# Editing a minibinder against the response regulator ARR22

The target was the two-component response regulator ARR22 from Phaseoleae, possibly a single domain of it.

Target sequence: MEGQSSNKRKAIAEPEWDYEFSALVVEEDADVRMAHKEILTLVGARTCDTVGNGQEAVNLHLNGKTFDLILMDFDMPGGDGFVTTNKLRSMGVHSLILSVSGPCSQDTVQRFLKEIPIDGHYIKPLTVQMLQEALQKLNLKP

Starting binder sequence: SEEAIRERIDLAKMIYRGWRERLKGKIPSDFGRAYLEGLEEEVIRLYEILGADEEAEEFKKEIAQ

Predicted starting complex, target first:
């Protein structure tokens, strides 16, 4: 086939079908945690681990686990998502970190993006389309 | 590939049906309602990518039940 299928790039917002990334969901609410694991599976996550709080996420990394993508709940009490994100970065974790929350003001979202070392922020629930767009933007594949 | 898209459709429909059964007879939360709607939209979108209009319409009828 020809290497410049320009019609496909121009005409289609086709989903990315890469099944080789690993994910971690950090989420206290069991239903939201399962829903986000399901959506990650639909976008092509090969593995998806789940934990219920930030300390468990840190413990996974201390035990040598690594992830390409982390979905970090910012609704957890006491700013646990903020603290955990900063802790993981201080440990040298370079995973893509996407934070999620219930509805909040655009000013709050901008503050998160400025002050916390995340790669994006989304309002719950995540959709397949949101994740595909995020992965495409951050995963500069030809 | 068409096969990969159909596998994704099958998975999304299985997830959708499981949640719909769990919520049968209950008032869904705002999160649950939005999540189901997102799954519905994704299945329909994937059928549209395949050009499978009859299957999309059949699924829309399932949603309406």
């Amino acid at each position: 086939m020809e290497g410049q299928s320009s019609n496909k790039r121009k005409a289609i917002a086709e989903p990315e079908w890469d099944y080789e990334f690993s994910a971690l969901v950090v989420e206290e609410d069991a239903d939201v945690r399962m829903a986000h694991k399901e959506i990650l599976t639909l976008v092509g996550a090969r593995t998806c681990d789940t934990v219920g709080n930030g300390q468990e996420a840190v413990n996974l990394h201390l035990n040598g686990k690594t992830f390409d993508l982390i979905l970090m709940d910012f609704d957890m009490p006491g700013g646990d998502g903020f603290v955990t994100t900063n802790k993981l970065r201080s440990m040298g974790v370079h995973s893509l970190i996407l934070s999620v929350s219930g509805p909040c003001s655009q000013d709050t979202v901008q503050r998160f993006l400025k002050e916390i070392p995340i790669d994006g922020h989304y309002i719950k629930p995540l959709t397949v389309q949101m994740l595909q767009e995020a992965l495409q933007k951050l995963n500069l594949k030809p | 590939s068409e096969e990969a898209i159909r596998e994704r459709i099958d998975l999304a429909k299985m997830i959708y049906r499981g949640w719909r059964e769990r919520l049968k007879g209950k008032i869904p939360s705002d999160f649950g309602r939005a999540y189901l709607e997102g799954l519905e939209e994704e299945v329909i979108r994937l059928y549209e990518i395949l050009g499978a209009d009859e299957e999309a319409e059949e699924f829309k009828k399932e949603i309406a039940q």

All structures and binding outcomes described here came from computation rather than experiment.

## Trial 1: Ile15 to Ala

Ile15, in the binder's first helix, rested against target Glu38 and Leu42. The alanine mutant was predicted to bind far less avidly than the starting design, which remained the template for further edits. It could not be placed reliably on the target. A lone methyl group probably left much of the space beside these residues unfilled.

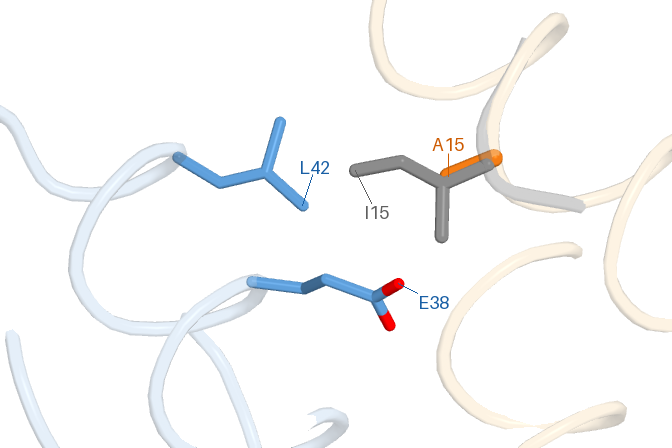
Ile15 to Ala overlaid on the earlier pose, with the old side chain gray, the new one orange, and target Glu38 and Leu42 blue. Throughout, dashed lines are the polar contacts of just the one model drawn; some don't hold up in repeat predictions, and the text doesn't count them.

## Trial 2: Trp19 to Glu

Binder Trp19, one turn further along, covered target Asp31, Ala35 and Glu38 and hydrogen-bonded to Glu38. The glutamate substitution greatly reduced predicted affinity and was discarded. No dependable binding arrangement emerged. The likely cost was twofold: a broad ring with a hydrogen-bond donor was lost, and a negative charge arrived near two acidic target residues.

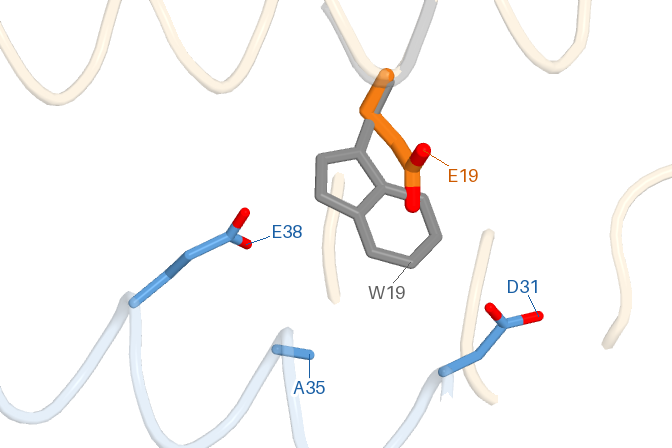
Trp19 to Glu overlaid on the earlier pose, with target Asp31, Ala35 and Glu38.

## Trial 3: Ala4 to Val

Ala4, near the beginning of the binder's first helix, had no consistent contact with the target. In the model, the valine variant engaged the target about as strongly as the template did, and it was not kept. Valine only grazed target Trp17, apparently too lightly for its extra nonpolar surface to matter.

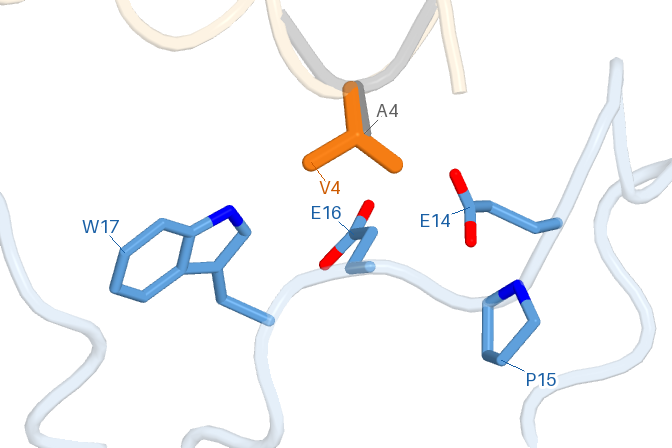
Ala4 to Val, with the old binder overlaid on the new pose, beside target Glu14, Pro15, Glu16 and Trp17.

## Trial 4: Glu42 to Lys

Glu42, in the binder's second helix, lay against target Val128. When binding was computed for the lysine variant, the result was a large loss, and glutamate stayed. The variant's position on the target was uncertain. Reversing the charge may have upset local electrostatics, although a contact with valine does not by itself explain so large an effect.

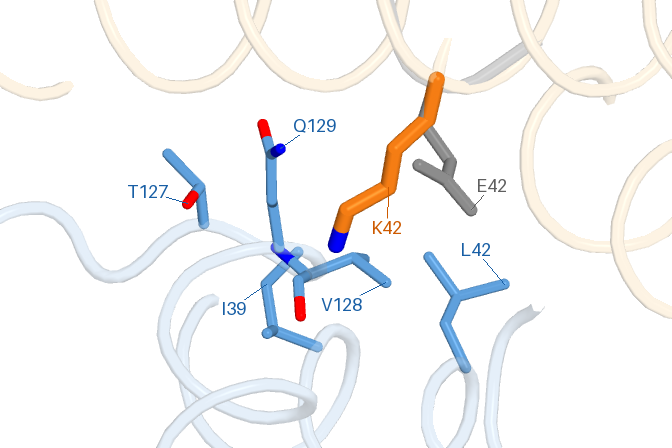
Glu42 to Lys overlaid on the earlier pose, with target Thr127, Val128 and Gln129.

## Trial 5: Ala34 to Val

Ala34 of the binder's second helix touched Pro125 in a target loop. Relative to the template, valine made the predicted interaction neither stronger nor weaker, so it was not adopted. It met the same proline and found no new partner, suggesting that either small nonpolar side chain sufficed.

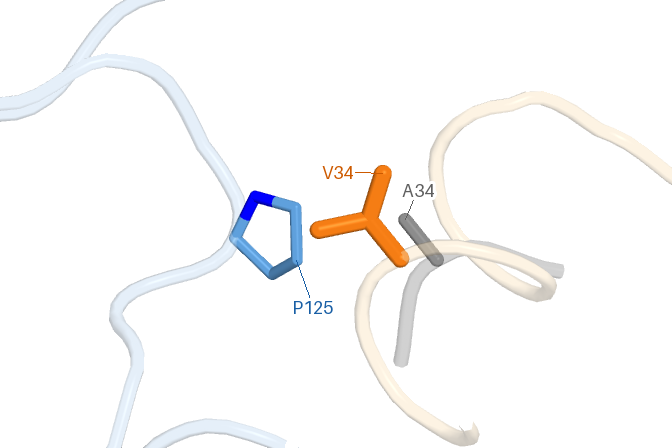
Ala34 to Val beside target Pro125.

## Trial 6: Met14 to Asn

Met14 sat in the binder's first helix without regularly touching the target. The binder carrying asparagine there outperformed the template in predicted binding and became the new template. Asparagine also stayed clear of the target, so the contacts do not explain the gain. An indirect effect of the shorter, more polar side chain on the binder itself is possible.

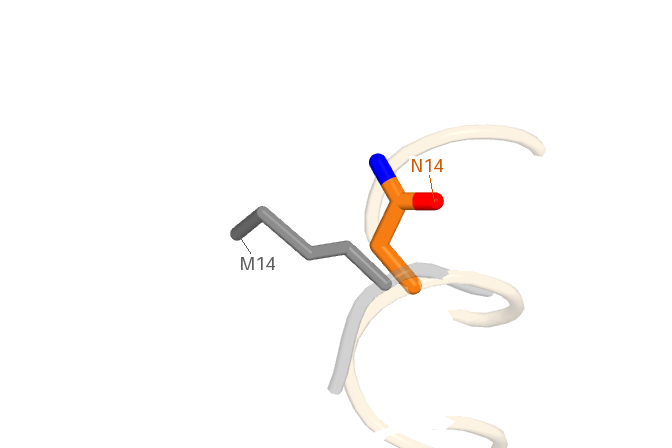
Met14 to Asn, with no target residue close enough to be drawn.

## Trial 7: Arg45 to Tyr

Arg45, in the binder's second helix, brushed target Gln129 and Gln132. The tyrosine mutant was expected to bind much as the template did and was set aside. Its ring met target Arg9, but the binder shifted, separating binder Arg8 from target Leu42 and binder Ile49 from target Ile12. The new contact may simply have offset those lost.

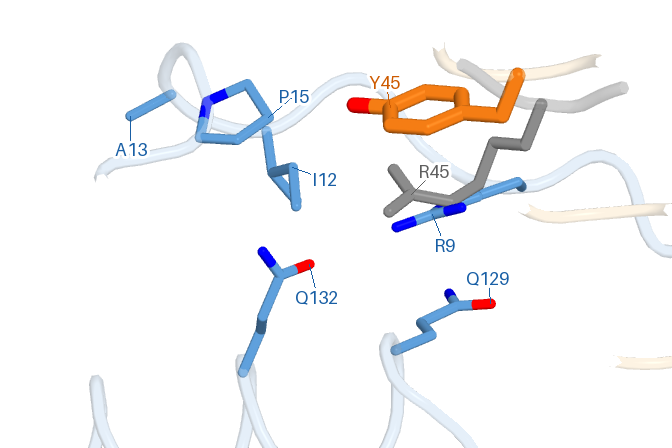
Arg45 to Tyr, with target Arg9, Ile12, Gln129 and Gln132.

## Trial 8: Tyr35 to Val

Tyr35, in the binder's second helix, lay against target Ala35 and Ile39 and hydrogen-bonded to both Glu38 and the Ala35 backbone. The valine substitution reduced predicted affinity, and tyrosine was retained. Valine touched only target Pro125. As the binder shifted, its Arg22 reached target Met34 and its Ile49 left target Ile12. Short and without a hydroxyl, valine presumably could replace neither tyrosine's reach nor its hydrogen bonds.

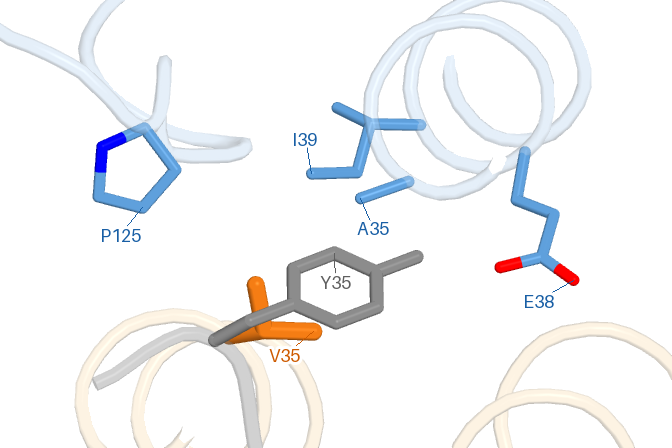
Tyr35 to Val, with target Ala35, Glu38, Ile39 and Pro125.

## Trial 9: Ser1 to Lys

Ser1, at the binder's amino terminus, made a backbone hydrogen bond to target Glu14. The lysine variant was modelled as engaging the target about as strongly as the template, which stayed unchanged. Lysine found no lasting partner, and binder Ile49 lost touch with target Ile12. These peripheral contacts seemed to contribute little.

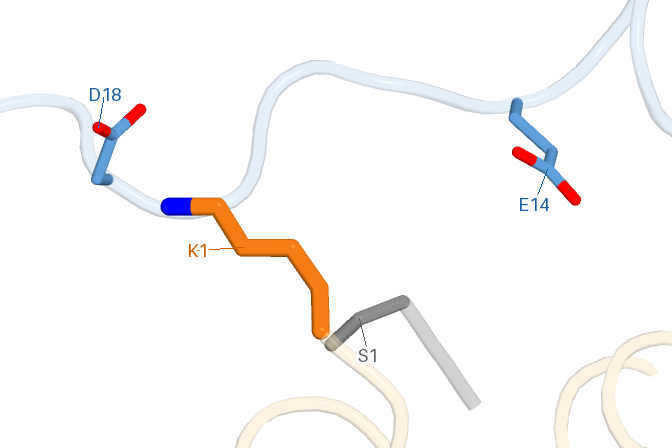
Ser1 to Lys near target Glu14 and Asp18.

## Trial 10: Glu42 to Asn

Binder Glu42, which leaned on target Val128, was changed to asparagine. Computed binding showed a loss relative to the template, and the edit was dropped. Asparagine still touched Val128, but binder Arg8 no longer packed against target Leu42. Removing the charge cost less than reversing it had, consistent with a preference for an acidic residue, though asparagine's shorter length may also have mattered.

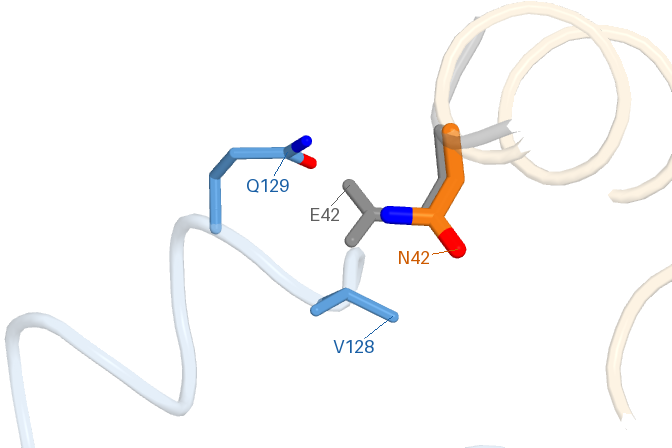
Glu42 to Asn beside target Val128 and Gln129.

## Trial 11: Arg45 to Phe

Binder Arg45, in glancing contact with target Gln129 and Gln132, was replaced by phenylalanine. This left the predicted interaction about as strong as the template's, so arginine remained. The ring settled against target Arg9, which also formed a salt bridge with binder Glu42, while binder Ile49 parted from target Ile12. As with tyrosine, contacts appeared to be exchanged without net benefit.

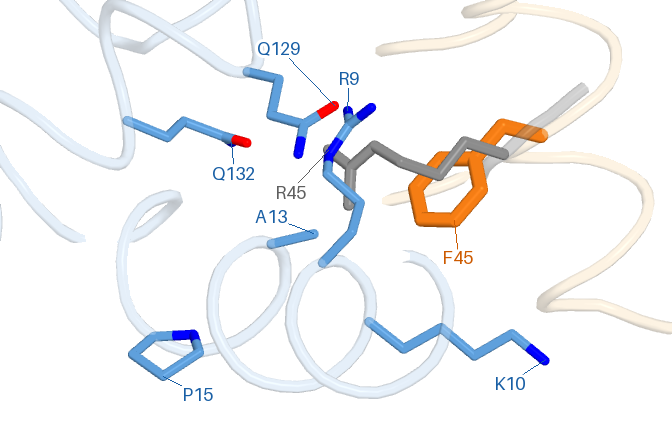
Arg45 to Phe, with target Arg9, Pro15, Gln129 and Gln132.

## Trial 12: Ile15 to Lys

In this template, binder Ile15 pressed against target Glu38. The binder carrying lysine there fell far short of the template in predicted binding and was rejected. No trustworthy placement was found, even though lysine might in principle pair with glutamate. Together with the alanine result, this suggested that the site needed compact nonpolar bulk more than a complementary charge.

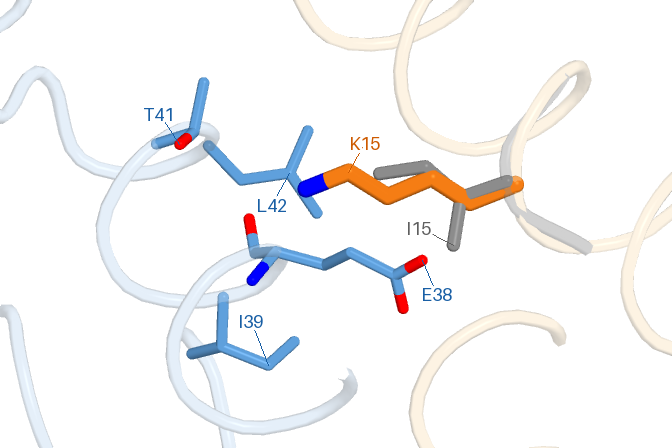
Ile15 to Lys overlaid on the earlier pose, with target Glu38, Ile39, Thr41 and Leu42.

## Trial 13: Leu46 to Val

Leu46, in the binder's second helix, had no persistent target contact. The valine mutant was predicted to bind more avidly and took over as the template, with Asn14 retained. Valine likewise made no regular contact, leaving the gain unexplained at the interface. The smaller side chain may have adjusted packing within the binder.

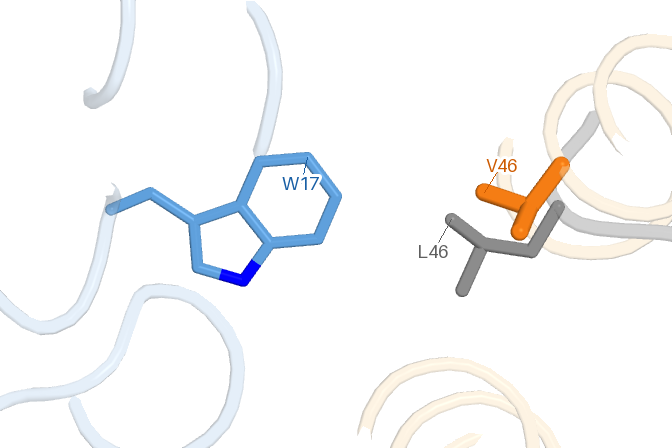
Leu46 to Val near target Trp17.

## Trial 14: Arg8 to Ser

Arg8, in the binder's first helix, lay along target Trp17 and Leu42 and hydrogen-bonded to the Leu42 backbone. The serine substitution sharply reduced predicted affinity and was not carried forward. The model could not settle on a convincing complex. Serine was probably too short to reproduce either arginine's packing or its bond to the backbone.

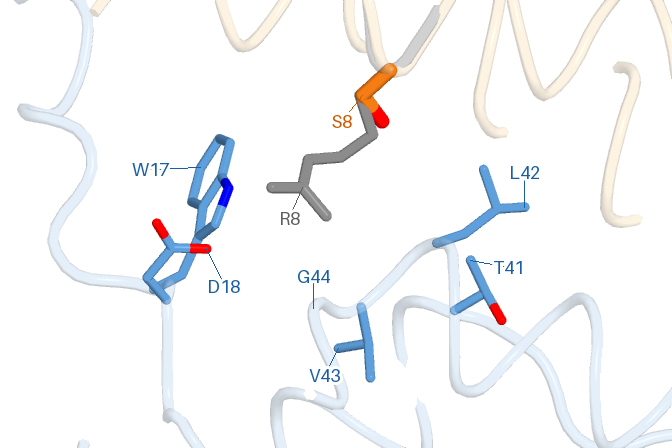
Arg8 to Ser overlaid on the earlier pose, with target Trp17, Leu42 and Val43.

## Trial 15: Ser1 to Asn

In the current template, binder Ser1 had no stable target contact. The asparagine variant engaged the target with about the same computed strength, and serine was kept. Asparagine found no partner either, although binder Val46 now touched target Trp17. As with lysine, the terminal side chain appeared to matter little.

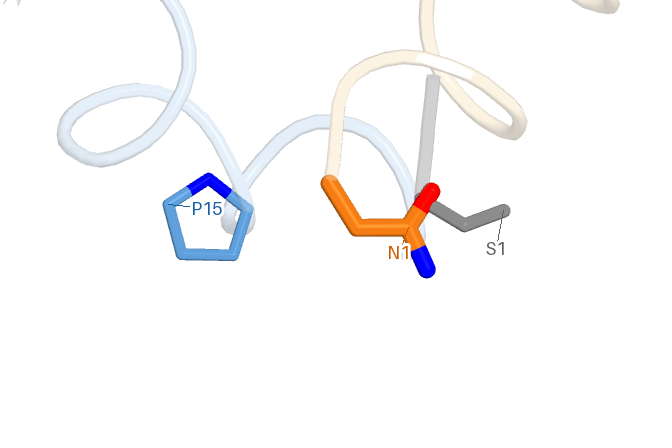
Ser1 to Asn near target Pro15.

## Trial 16: Tyr35 to Arg

Binder Tyr35 now contacted target Ala35, Ile39 and Pro125, and still hydrogen-bonded to Glu38 and the Ala35 backbone. For the arginine variant, the predicted result was a large loss of binding, so the template stood. Its placement on the target was unreliable. Arginine can donate hydrogen bonds, but its flexible, charged side chain probably suited these largely nonpolar surroundings poorly.

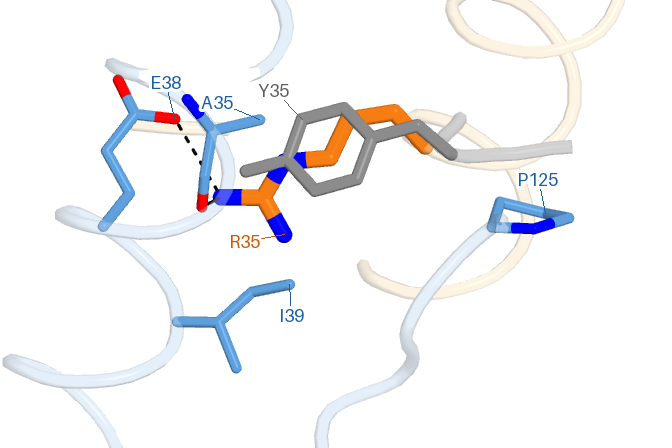
Tyr35 to Arg with target Ala35, Glu38, Ile39 and Pro125.

## Trial 17: Gly38 to His

Gly38, in the binder's second helix, made no sustained contact with the target. Histidine made the predicted interaction stronger, and this variant became the template. Its ring lay against target Thr127 and Val128 and hydrogen-bonded to the Val128 backbone, while binder Glu42 gained a hydrogen bond to target Gln129. Binder Ile15, Tyr35 and Arg45 lost contact with target Leu42, Ile39 and Gln129, respectively. Filling the vacant space and adding polar bonds apparently outweighed these losses, and replacing glycine may also have steadied the helix.

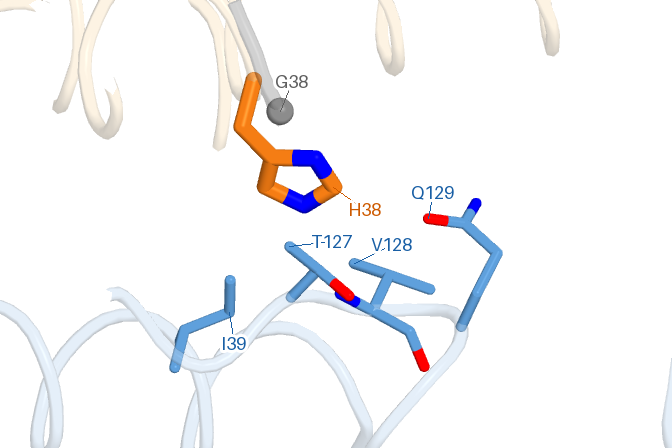
Gly38 to His, with target Ile39, Thr127, Val128 and Gln129.

## Trial 18: Arg45 to Gln

Binder Arg45, by now only skimming target Gln129, was changed to glutamine. The binder carrying this edit roughly matched the template in predicted binding and did not replace it. Glutamine held no target contact, and the binder shifted. With charged, aromatic and neutral polar residues faring alike, this position seemed to contribute little.

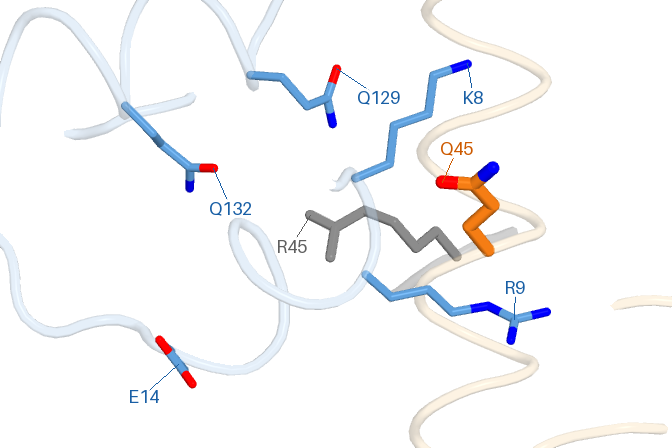
Arg45 to Gln, with target Arg9, Gln129 and Gln132.

## Trial 19: Tyr35 to Met

Binder Tyr35 touched target Ala35 and Pro125 and retained its hydrogen bonds to Glu38 and the Ala35 backbone. The methionine mutant was expected to bind less avidly than the template and was not kept. Methionine contacted target Ala35, Ile39 and Pro125 but made neither hydrogen bond. Binder Arg22 reached target Met34, while binder Arg8 and Trp19 lost their packing against target Leu42 and Glu38, respectively. Nonpolar contact alone seemed insufficient; with valine and arginine also faring worse, the site probably favored a rigid ring tipped with a hydroxyl.

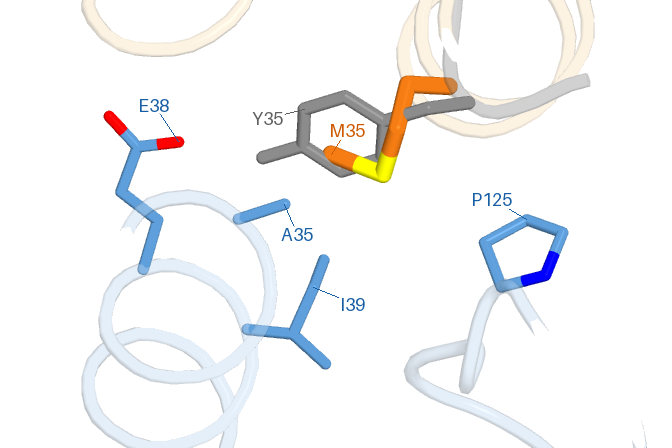
Tyr35 to Met with target Ala35, Glu38, Ile39 and Pro125.

## The final design

The best design combined Met14 to Asn, Leu46 to Val and Gly38 to His. It was predicted to bind far more strongly than the starting design, with a confidently modelled interface.

Final binder sequence: SEEAIRERIDLAKNIYRGWRERLKGKIPSDFGRAYLEHLEEEVIRVYEILGADEEAEEFKKEIAQ

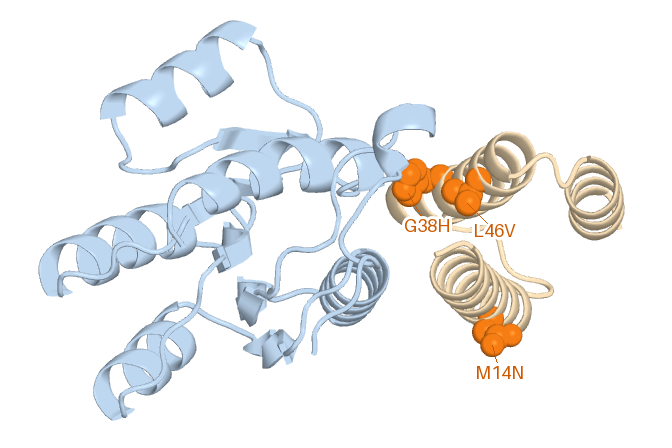
The final complex, with the target pale blue, the binder pale orange, and side chains that differ from the start as orange spheres.

## What the predictions favor for this target

On the binder's first helix, the predictions favored long, hydrogen-bonding Arg8 against target Trp17 and Leu42, branched nonpolar Ile15 against target Glu38, and aromatic Trp19 across target Asp31, Met34, Ala35 and Glu38. Binder Leu11 and Ala12 also covered target Leu42 but were never varied.

On the second helix, they favored Tyr35 for packing and hydrogen bonds at target Ala35 and Glu38, His38 for reaching target Thr127 and Val128, and acidic Glu42 beside target Val128 and Gln129. Binder Phe31, also untested, spanned target Val32, Ala35, Lys124 and Pro125, while either alanine or valine served at binder position 34.

Away from direct contact, Asn14 and Val46 in the binder were preferred for unclear reasons, and the edits at its positions 1, 4 and 45 made little difference. The predictions argued against shortening binder Arg8, Ile15 or Glu42, replacing Tyr35 with a purely nonpolar residue, or placing a positive charge at binder positions 15, 35 or 42 or a negative one at 19. Even beside acidic target Glu38, shape and well-placed hydrogen bonds appeared to count for more than opposite charge.